Q: The target is a disulfide bond chaperone from Verrucomicrobiota.

Target sequence: MSDDLDKDAVPEAIEIQCYFVRERNALLVRGDFSPIYTDYYLHLMQHGIRHLPEQDLLLKDGLAALGLHLAARPWNEAIAWTLSWQDPLQNVFLTGSNRAGNLVGRLFTEDVRERDQNLFISQVSVAGREPRQSLIEAHSLDFFELAESYYTRSEQRPARYFRLGGDDFVMISAQPECDLNWLFALDEEAIREIDQRETLSLLEVRHYRFDCGCGPERIYSIIANMNEESLEAVFDGSEVIAAGCPRCGARYTITSEALEAFRREQEK

Starting nanobody, numbered sequentially: DVQLVESGGGLVQPGGSLRLSCAASESLSRIRIMAWYRQGPGEQRELVAVIAYTGRSAYADSVKGRFTISRDNAKNMVYLLMSNLRPEDTAVYYCNRPWPEPWGQGTQVTVSS

This is the structural model for those sequences.
């Protein structure tokens, strides 16, 4: 019948604007995440991914929180956030790269490790350097509250996140000499009127899209490192299996023949 | 908030066709993605089809090739053309933005001989 997606189409990029709030010494980062969420939902449908409403909200808020955070970070950083939550048992993985201008996420409810506390983990990667990892206890399933807590406890600079309605979000983070009394007194009304109340200097505009860039080779790499006993268990006598990308959940059909071909190529 | 009113449901025989309509109270040109959901007897509500403002669309595996979602932003309408209907397509169908939005009353589709 009709096609559902143009497989050659590139996801629409959003703009995230970063401003300096003059006289307050703070960064203001904002964007309309509607295009990210559009491609997120198309992705879910294309790959048969189903979420409960609260899981959907959790991922969407996480994508926004990470996107605003990324836009305030150096161009050479890639960042992954992991939320490990115990009741209900679930993990959220979010990642984006400033060089690639991408942002994706996946929620896991199966094969999730039980722990004795809820954790939020941030990993920062820069090419040619060892990744840096920060870990804090998570106290909320509100990703904006999580991100604020991360800033306070790990970045040791306060930040505040605001919802303006629809898919418009704002982060304000302290810079050296920040007017902290002002920062902590902000409410949604102040943010809605921020362009009238404060002098904003545009520093830069960055572009992000919901795009993983994965292919079946990512799955092959993961599976090919398993020993023969584990491979036989995964296939369980079948010639094919279905597997999802660990970053975005895109589904792939993997044949034992294609895996064997991949393994032979790796030995060369 | 956008009010959405579903219509076009009815009783149809297996193999038949129906077109559902969704009228929006506000301009659809400001709404980047619209969806159809359905909920069968004793089942959870499931996403059936989505359409972006550009016309890009995607479908649940259970309806792919049989259902077509479309939108007319000028008329503030979203449509679901259902072809080759099966008894398992029996459900109340809802039009909405993807979560979180309030739900309308939906429109009943019954497929039976």
């Amino acid at each position: 019948m009709s096609d559902d997606l143009d497989k050659d189409a590139v996801p629409e990029a959003i703009e995230i604007q970063c401003y300096f709030v003059r006289e307050r010494n703070a960064l203001l980062v904002r964007g309309d995440f509607s295009p990210i969420y559009t491609d997120y939902y198309l992705h879910l449908m294309q790959h048969g991914i189903r979420h409960l409403p609260e899981q959907d909200l959790l991922l969407k808020d996480g994508l926004a929180a990470l996107g605003l955070h990324l836009a305030a970070r150096p161009w050479n950083e890639a960042i992954a956030w992991t939320l490990s939550w115990q009741d209900p048992l679930q993990n959220v993985f979010l990642t984006g790269s400033n060089r690639a201008g991408n942002l994706v996420g996946r929620l896991f409810t199966e094969d999730v490790r039980e722990r004795d506390q809820n954790l939020f983990i941030s990993q920062v990667s820069v090419a040619g350097r060892e990744p840096r990892q920060s870990l804090i206890e998570a106290h909320s399933l509100d990703f904006f509250e999580l991100a604020e807590s991360y800033y306070t406890r790990s970045e040791q600079r306060p930040a505040r996140y605001f919802r303006l309605g629809g898919d418009d979000f704002v982060m304000i983070s302290a810079q050296p000499e920040c007017d902290l009394n002002w920062l902590f007194a902000l409410d949604e009304e102040a943010i809605r009127e921020i362009d009238q109340r404060e002098t904003l200097s545009l520093l830069e505009v960055r572009h992000y899209r919901f795009d993983c860039g994965c292919g079946p080779e990512r799955i092959y790499s993961i599976i090919a490192n398993m020993n023969e006993e584990s491979l036989e268990a995964v296939f369980d006598g079948s010639e094919v299996i279905a597997a999802g990308c660990p970053r975005c959940g895109a589904r792939y059909t993997i044949t034992s023949e294609a895996l064997e071909a991949f393994r032979r190529e790796q030995e060369k | 908030d956008v009010q959405l009113v579903e219509s076009g449901g009815g009783l149809v025989q297996p193999g038949g066709s129906l077109r559902l309509s969704c009228a929006a109270s506000e301009s659809l040109s400001r709404i980047r993605i619209m969806a159809w959901y359905r909920q069968g007897p004793g089942e959870q509500r499931e996403l059936v089809a989505v359409i972006a403002y550009t016309g890009r669309s995607a479908y649940a595996d259970s309806v792919k090739g049989r259902f077509t979602i479309s939108r007319d932003n000028a008329k503030n309408m979203v449509y679901l053309l259902m072809s080759n209907l099966r008894p398992e397509d029996t459900a109340v169908y809802y039009c909405n933005r993807p979560w979180p939005e309030p739900w309308g009353q939906g429109t009943q589709v019954t497929v039976s001989s």

A: All structures and binding outcomes here are computed, with no affinity measurements behind them.

Q: The binder's A58, in CDR2, packs against target L42 and M45. If built, would A58Y be predicted to outbind the starting design?

A: Probably not; it would fall far short. No reliable pose emerges, perhaps because tyrosine is too bulky for a spot where a methyl group already meets the target.

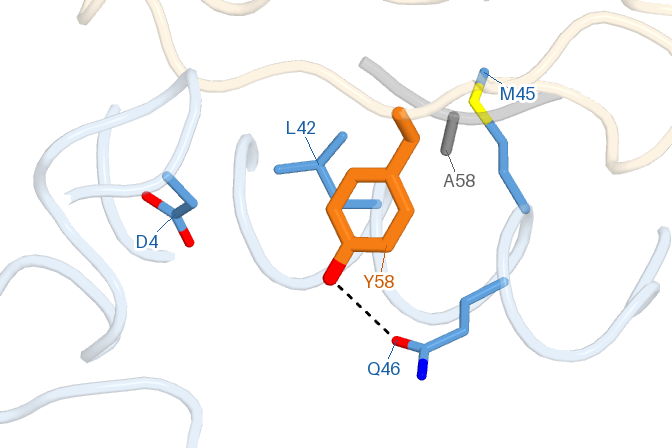
A58Y near target D4, L42, M45 and Q46, with the old side chain gray, the new one orange and target residues blue. These views use one predicted model apiece and draw its polar contacts as dashes; only those that persist from model to model count as bonds in the text.

Q: S29, in CDR1, makes no lasting contact. Is S29A expected to raise or lower affinity?

A: Neither. Alanine also stays clear of the target, which likely explains the tie. Serine remains.

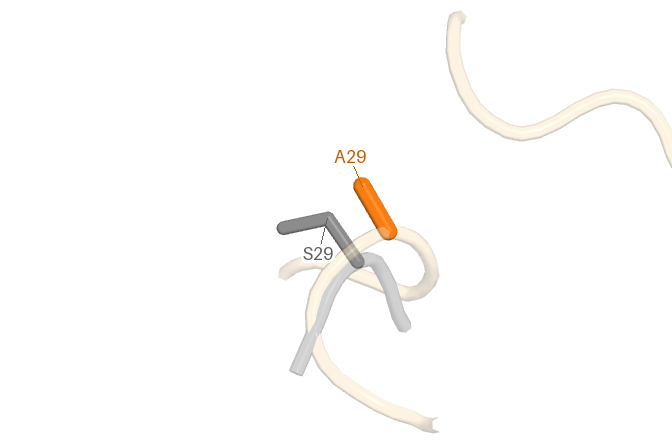
S29A, with no target residue near enough to draw.

Q: R32, in CDR1, forms a salt bridge with target E12 and rests on S34 and P35. Would R32S make the binder better?

A: Probably not; it looks worse. The pose becomes uncertain, and serine may be too short to cover that helical surface.

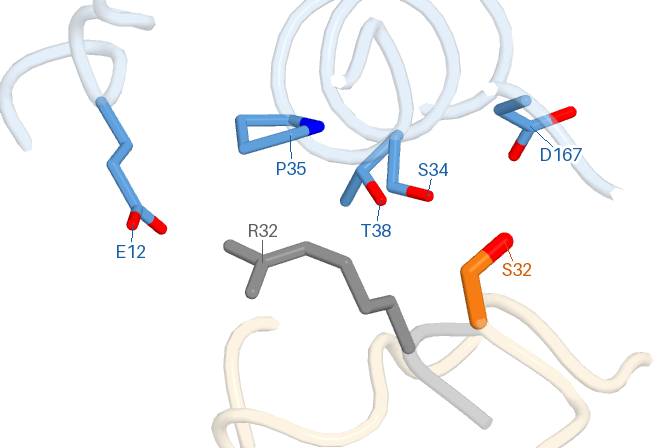
R32S near target E12, S34, P35 and T38.

Q: In CDR2, S57 hydrogen-bonds to the backbone of target D4, and Y59 leans on D4. Does S57I with Y59R strengthen or weaken the modelled association?

A: It weakens it. Without a dependable pose, neither mutation can be singled out, though isoleucine removes a hydroxyl that can form hydrogen bonds.

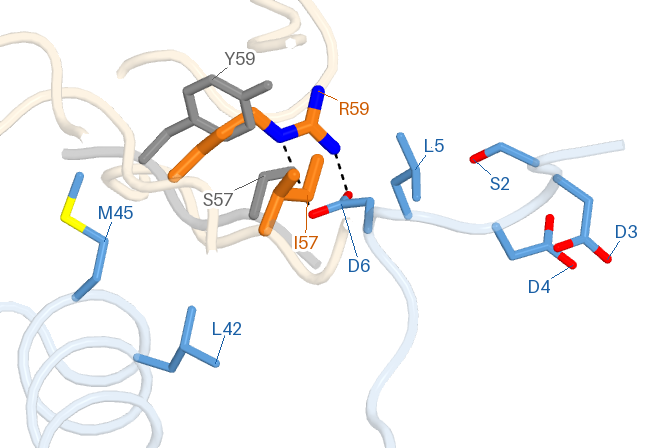
S57I and Y59R near target S2, D3, D4 and L5.

Q: Does R32H with Y59R, replacing the binder's contacts at target E12, S34, P35 and D4, impair predicted binding?

A: No, it greatly improves it, and this becomes the best design so far. H32 hydrogen-bonds to target E12 and T38 and packs against S34, P35 and T38. R59 hydrogen-bonds to the backbone of target S2, while binder L47 and V50 gain contact with target Y41. A compact polar ring may suit the helix, and arginine the acidic N-terminus, but their contributions are not separated.

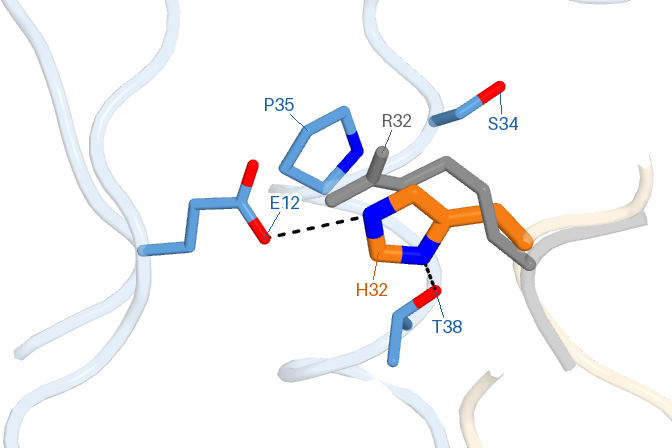
R32H near target E12, S34, P35 and T38.

Q: I33, in CDR1, lies against target T38 and Y41, and R59 bonds to target S2. Would I33E with R59Y be predicted to beat the best design so far?

A: Probably not; it would trail far behind. E33 hydrogen-bonds to target T38 but leaves Y41 and approaches the negative D167, while Y59 only grazes M45. Charge repulsion and lost packing could both contribute, despite a new salt bridge from binder R97 to target D167.

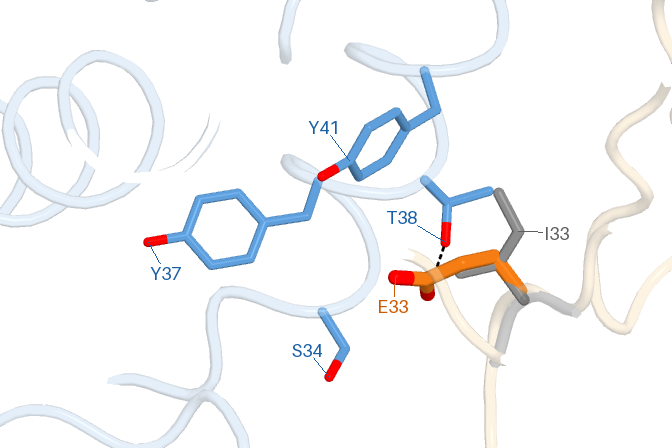
I33E near target S34, Y37, T38 and Y41.

Q: In CDR2, Y53 brushes target E12, while R56 pairs with D39 and packs against A9 and L42. Is Y53H with R56F expected to enhance or reduce affinity?

A: To reduce it sharply, with no trustworthy pose. Phenylalanine cannot make the salt bridge, a plausible cause, though Y53H may share the blame.

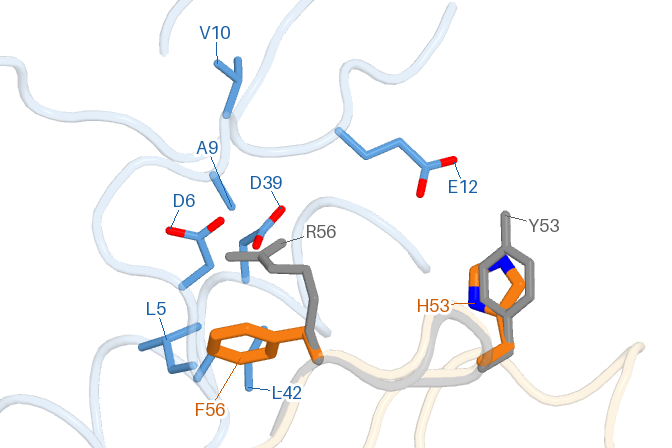
R56F and Y53H near target A9, E12, D39 and L42, with the variant laid onto the earlier pose.

Q: H32 engages target E12, S34, P35 and T38, and Y53 skims E12. Would H32N with Y53F improve the binder?

A: Probably not; it looks much worse. The pose is unresolved. Asparagine may offer too little packing surface, but the loss of tyrosine's hydroxyl is not tested separately.

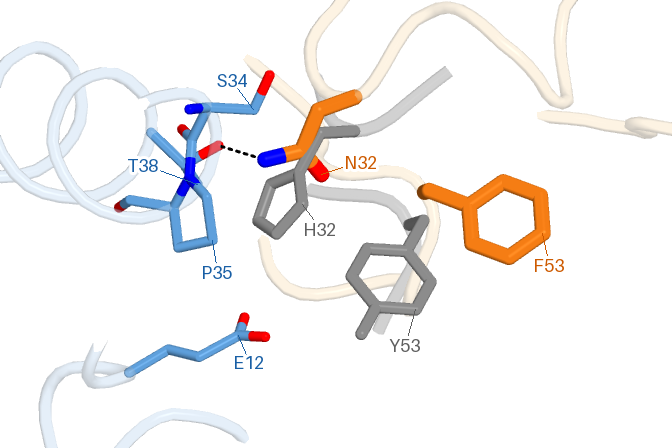
H32N and Y53F near target E12, S34, P35 and T38.

Q: S57 now lightly touches target D3, D4, L5 and L42, and R59 bonds to S2. Does S57Y with R59K tighten or loosen the predicted association?

A: It loosens it. Both new side chains pack against target D3, and K59 forms a salt bridge with it. These contacts do not explain the decline.

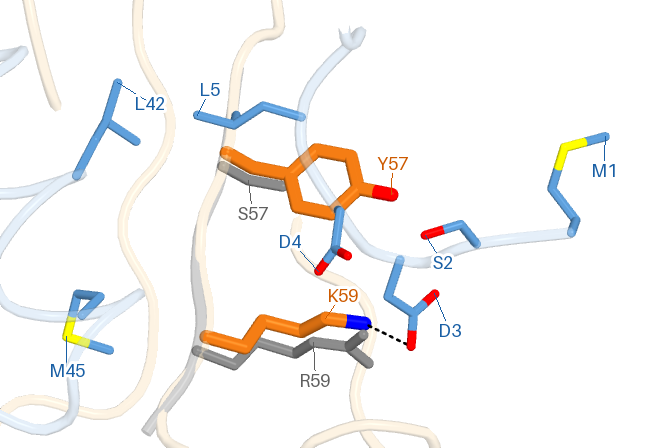
S57Y and R59K near target S2, D3, D4 and L5.

Q: I33 packs against target T38 and Y41. Does I33T impair modelled binding?

A: Yes. Threonine hydrogen-bonds to target T38 but gives up the packing on both residues. As with glutamate, a polar bond seems a poor trade for hydrophobic contact.

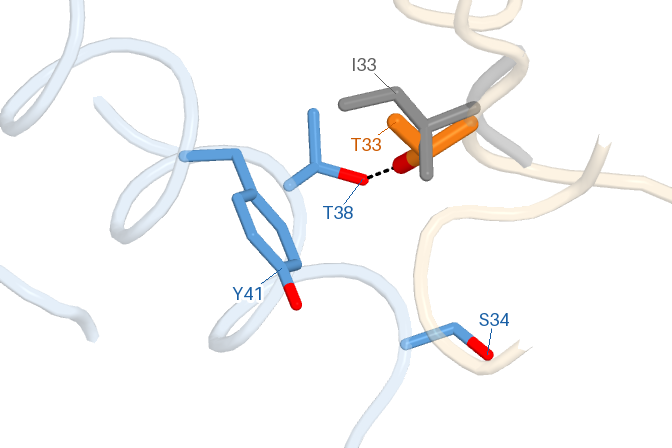
I33T near target S34, T38 and Y41.

Q: Would S57P with R59D, at the binder's contacts with target S2 through L5, be predicted to surpass the best design so far?

A: Probably not; it would lose by a wide margin. The binder shifts, P57 and D59 merely graze target L42 and M45 respectively, and binder V50 and A58 each lose a packing contact. Proline removes a backbone donor, and aspartate likely clashes with the acidic N-terminus.

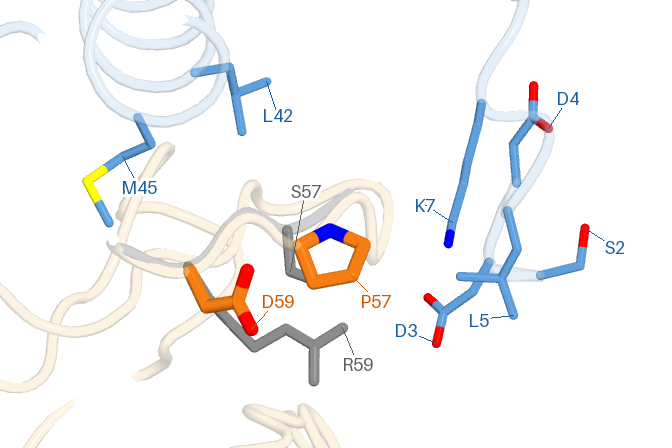
R59D and S57P near target S2, D3, D4, L42 and M45.

Q: A52, in CDR2, just reaches target T38, and R56 meets A9, D39 and L42. Is A52V with R56Y expected to increase or decrease affinity?

A: To decrease it greatly. No convincing pose forms. Again an aromatic replaces the partner of target D39, although valine could also crowd the helix.

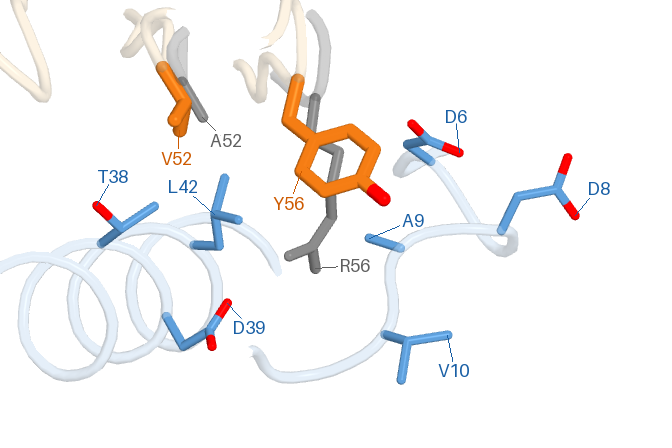
R56Y and A52V near target A9, T38, D39 and L42.

Q: Would A58F, where the binder's alanine meets target L42 and M45, make a better binder?

A: Probably not; it looks far worse. F58 reaches target D6, L42, M45 and Q46, but the binder moves, breaking the salt bridge from its E46 to target R50 and the contact from its I33 to target T38. Like tyrosine, the ring seems too large, even though it touches more.

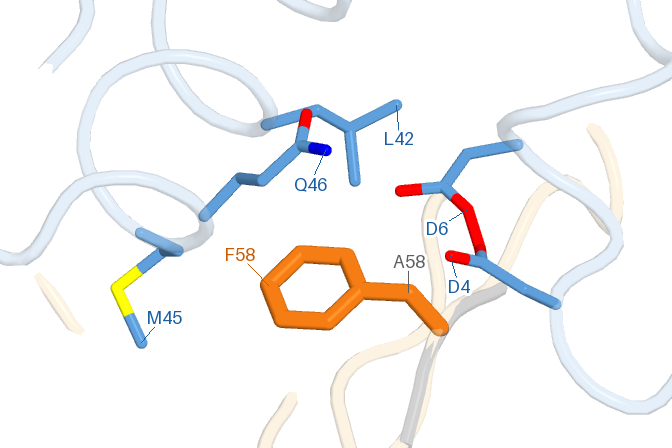
A58F near target D6, L42, M45 and Q46, with the old binder laid onto the new pose.

Q: T54, in CDR2, has no persistent contact. Does T54D strengthen or weaken the computed association?

A: It strengthens it, giving a new best design so far. D54 has no persistent contact either, so the contacts leave this gain unexplained.

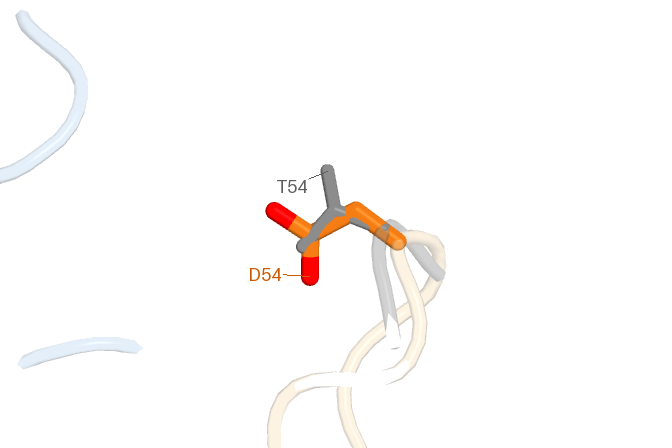
T54D, with no target residue within drawing range.

Q: Y53 now has no stable contact, and P100, in CDR3, grazes target L57. Does Y53Q with P100A impair predicted binding?

A: No, it improves it, and both mutations carry forward. Neither new residue holds a contact, but binder W99 now packs against target D56. Removing proline may let CDR3 settle, though either mutation could be responsible.

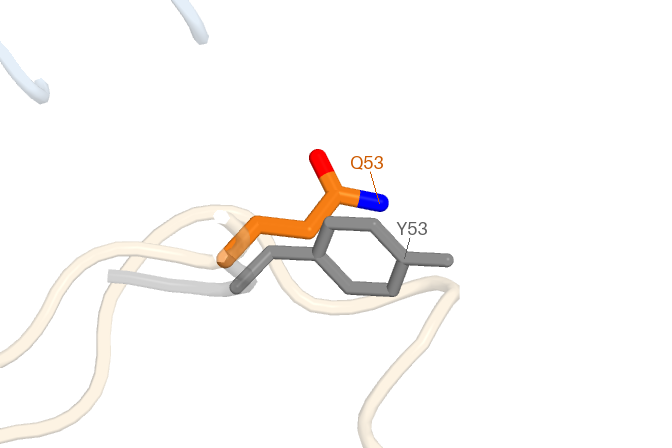
Y53Q, with no target residue close enough to show.

Q: A52 lightly touches target T38 and L42, and P98, in CDR3, rests on Y41. Would A52L with P98R be predicted to beat the best design so far?

A: Probably not; it would fall well short, with no clear pose. Leucine may crowd the helix, or arginine may disrupt the packing on target Y41.

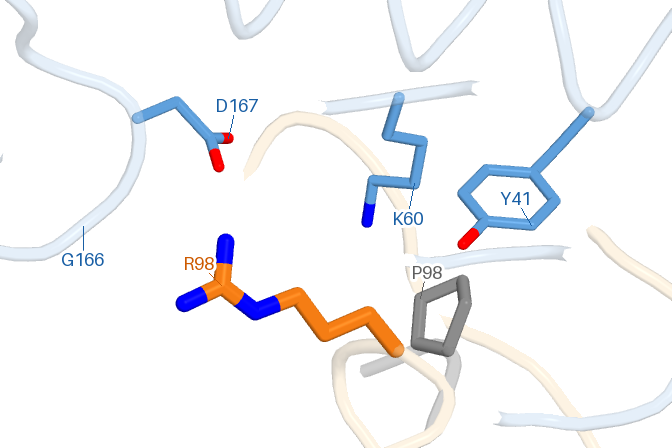
P98R near target Y41, K60, G166 and D167, with the variant laid onto the earlier pose.

Q: A58 sits on target L42 and M45, and W99 on P53 and D56. Is A58Y with W99V expected to enhance or reduce affinity?

A: To reduce it substantially. The pose shifts, Y58 keeps only target L42, and V99 only D56. Salt bridges from binder R59 to target D3 and binder D61 to target R251 disappear. This fits the earlier trouble with rings at 58, though shrinking W99 may add to it.

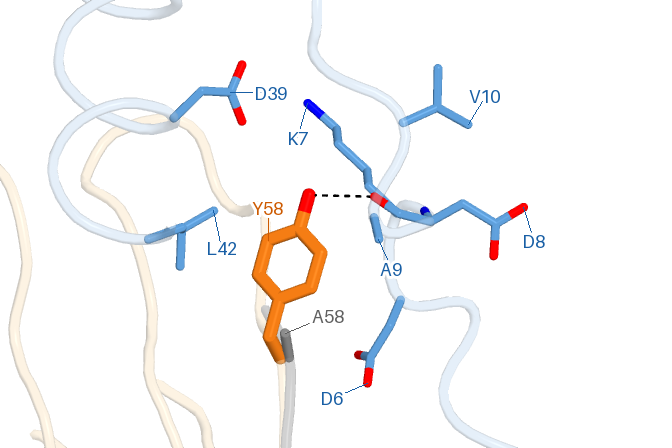
A58Y near target D6, A9, D39 and L42, with the old binder laid onto the new pose.

Q: Which candidate is best overall?

A: The one combining R32H, Y53Q, T54D, Y59R and P100A. It is predicted to bind far better than the start, with a confidently modelled interface.

Final sequence: DVQLVESGGGLVQPGGSLRLSCAASESLSRIHIMAWYRQGPGEQRELVAVIAQDGRSARADSVKGRFTISRDNAKNMVYLLMSNLRPEDTAVYYCNRPWAEPWGQGTQVTVSS

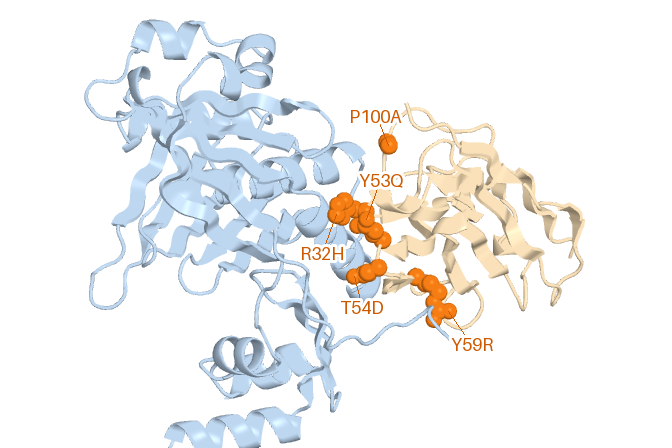
The final complex, with the target pale blue, the binder pale orange and side chains differing from the start as orange spheres.

Q: What does this target want from a binder?

A: The predictions favor close, mostly hydrophobic packing along the target helix from S34 to M45. Binder H32 covers S34 and P35, I33 covers T38 and Y41, and P98 also meets Y41. Binder L47, V50 and a small A58 cover the patch at target L42 and M45, while W99 lies on P53 and D56.

Complementary charges surround that core: binder R56 and R59 pair with target D39 and D3, and binder E46 and D61 with target R50 and R251, though those last two pairs are never directly tested. D54 is favored without an evident contact, as is Q53 together with A100.

The clearest things to avoid are aromatic rings at binder position 58, serine at 32 and a polar residue at 33. Larger residues at 52, aromatics at 56, replacements for S57 and aspartate at 59 also fare poorly, but appear only alongside other mutations.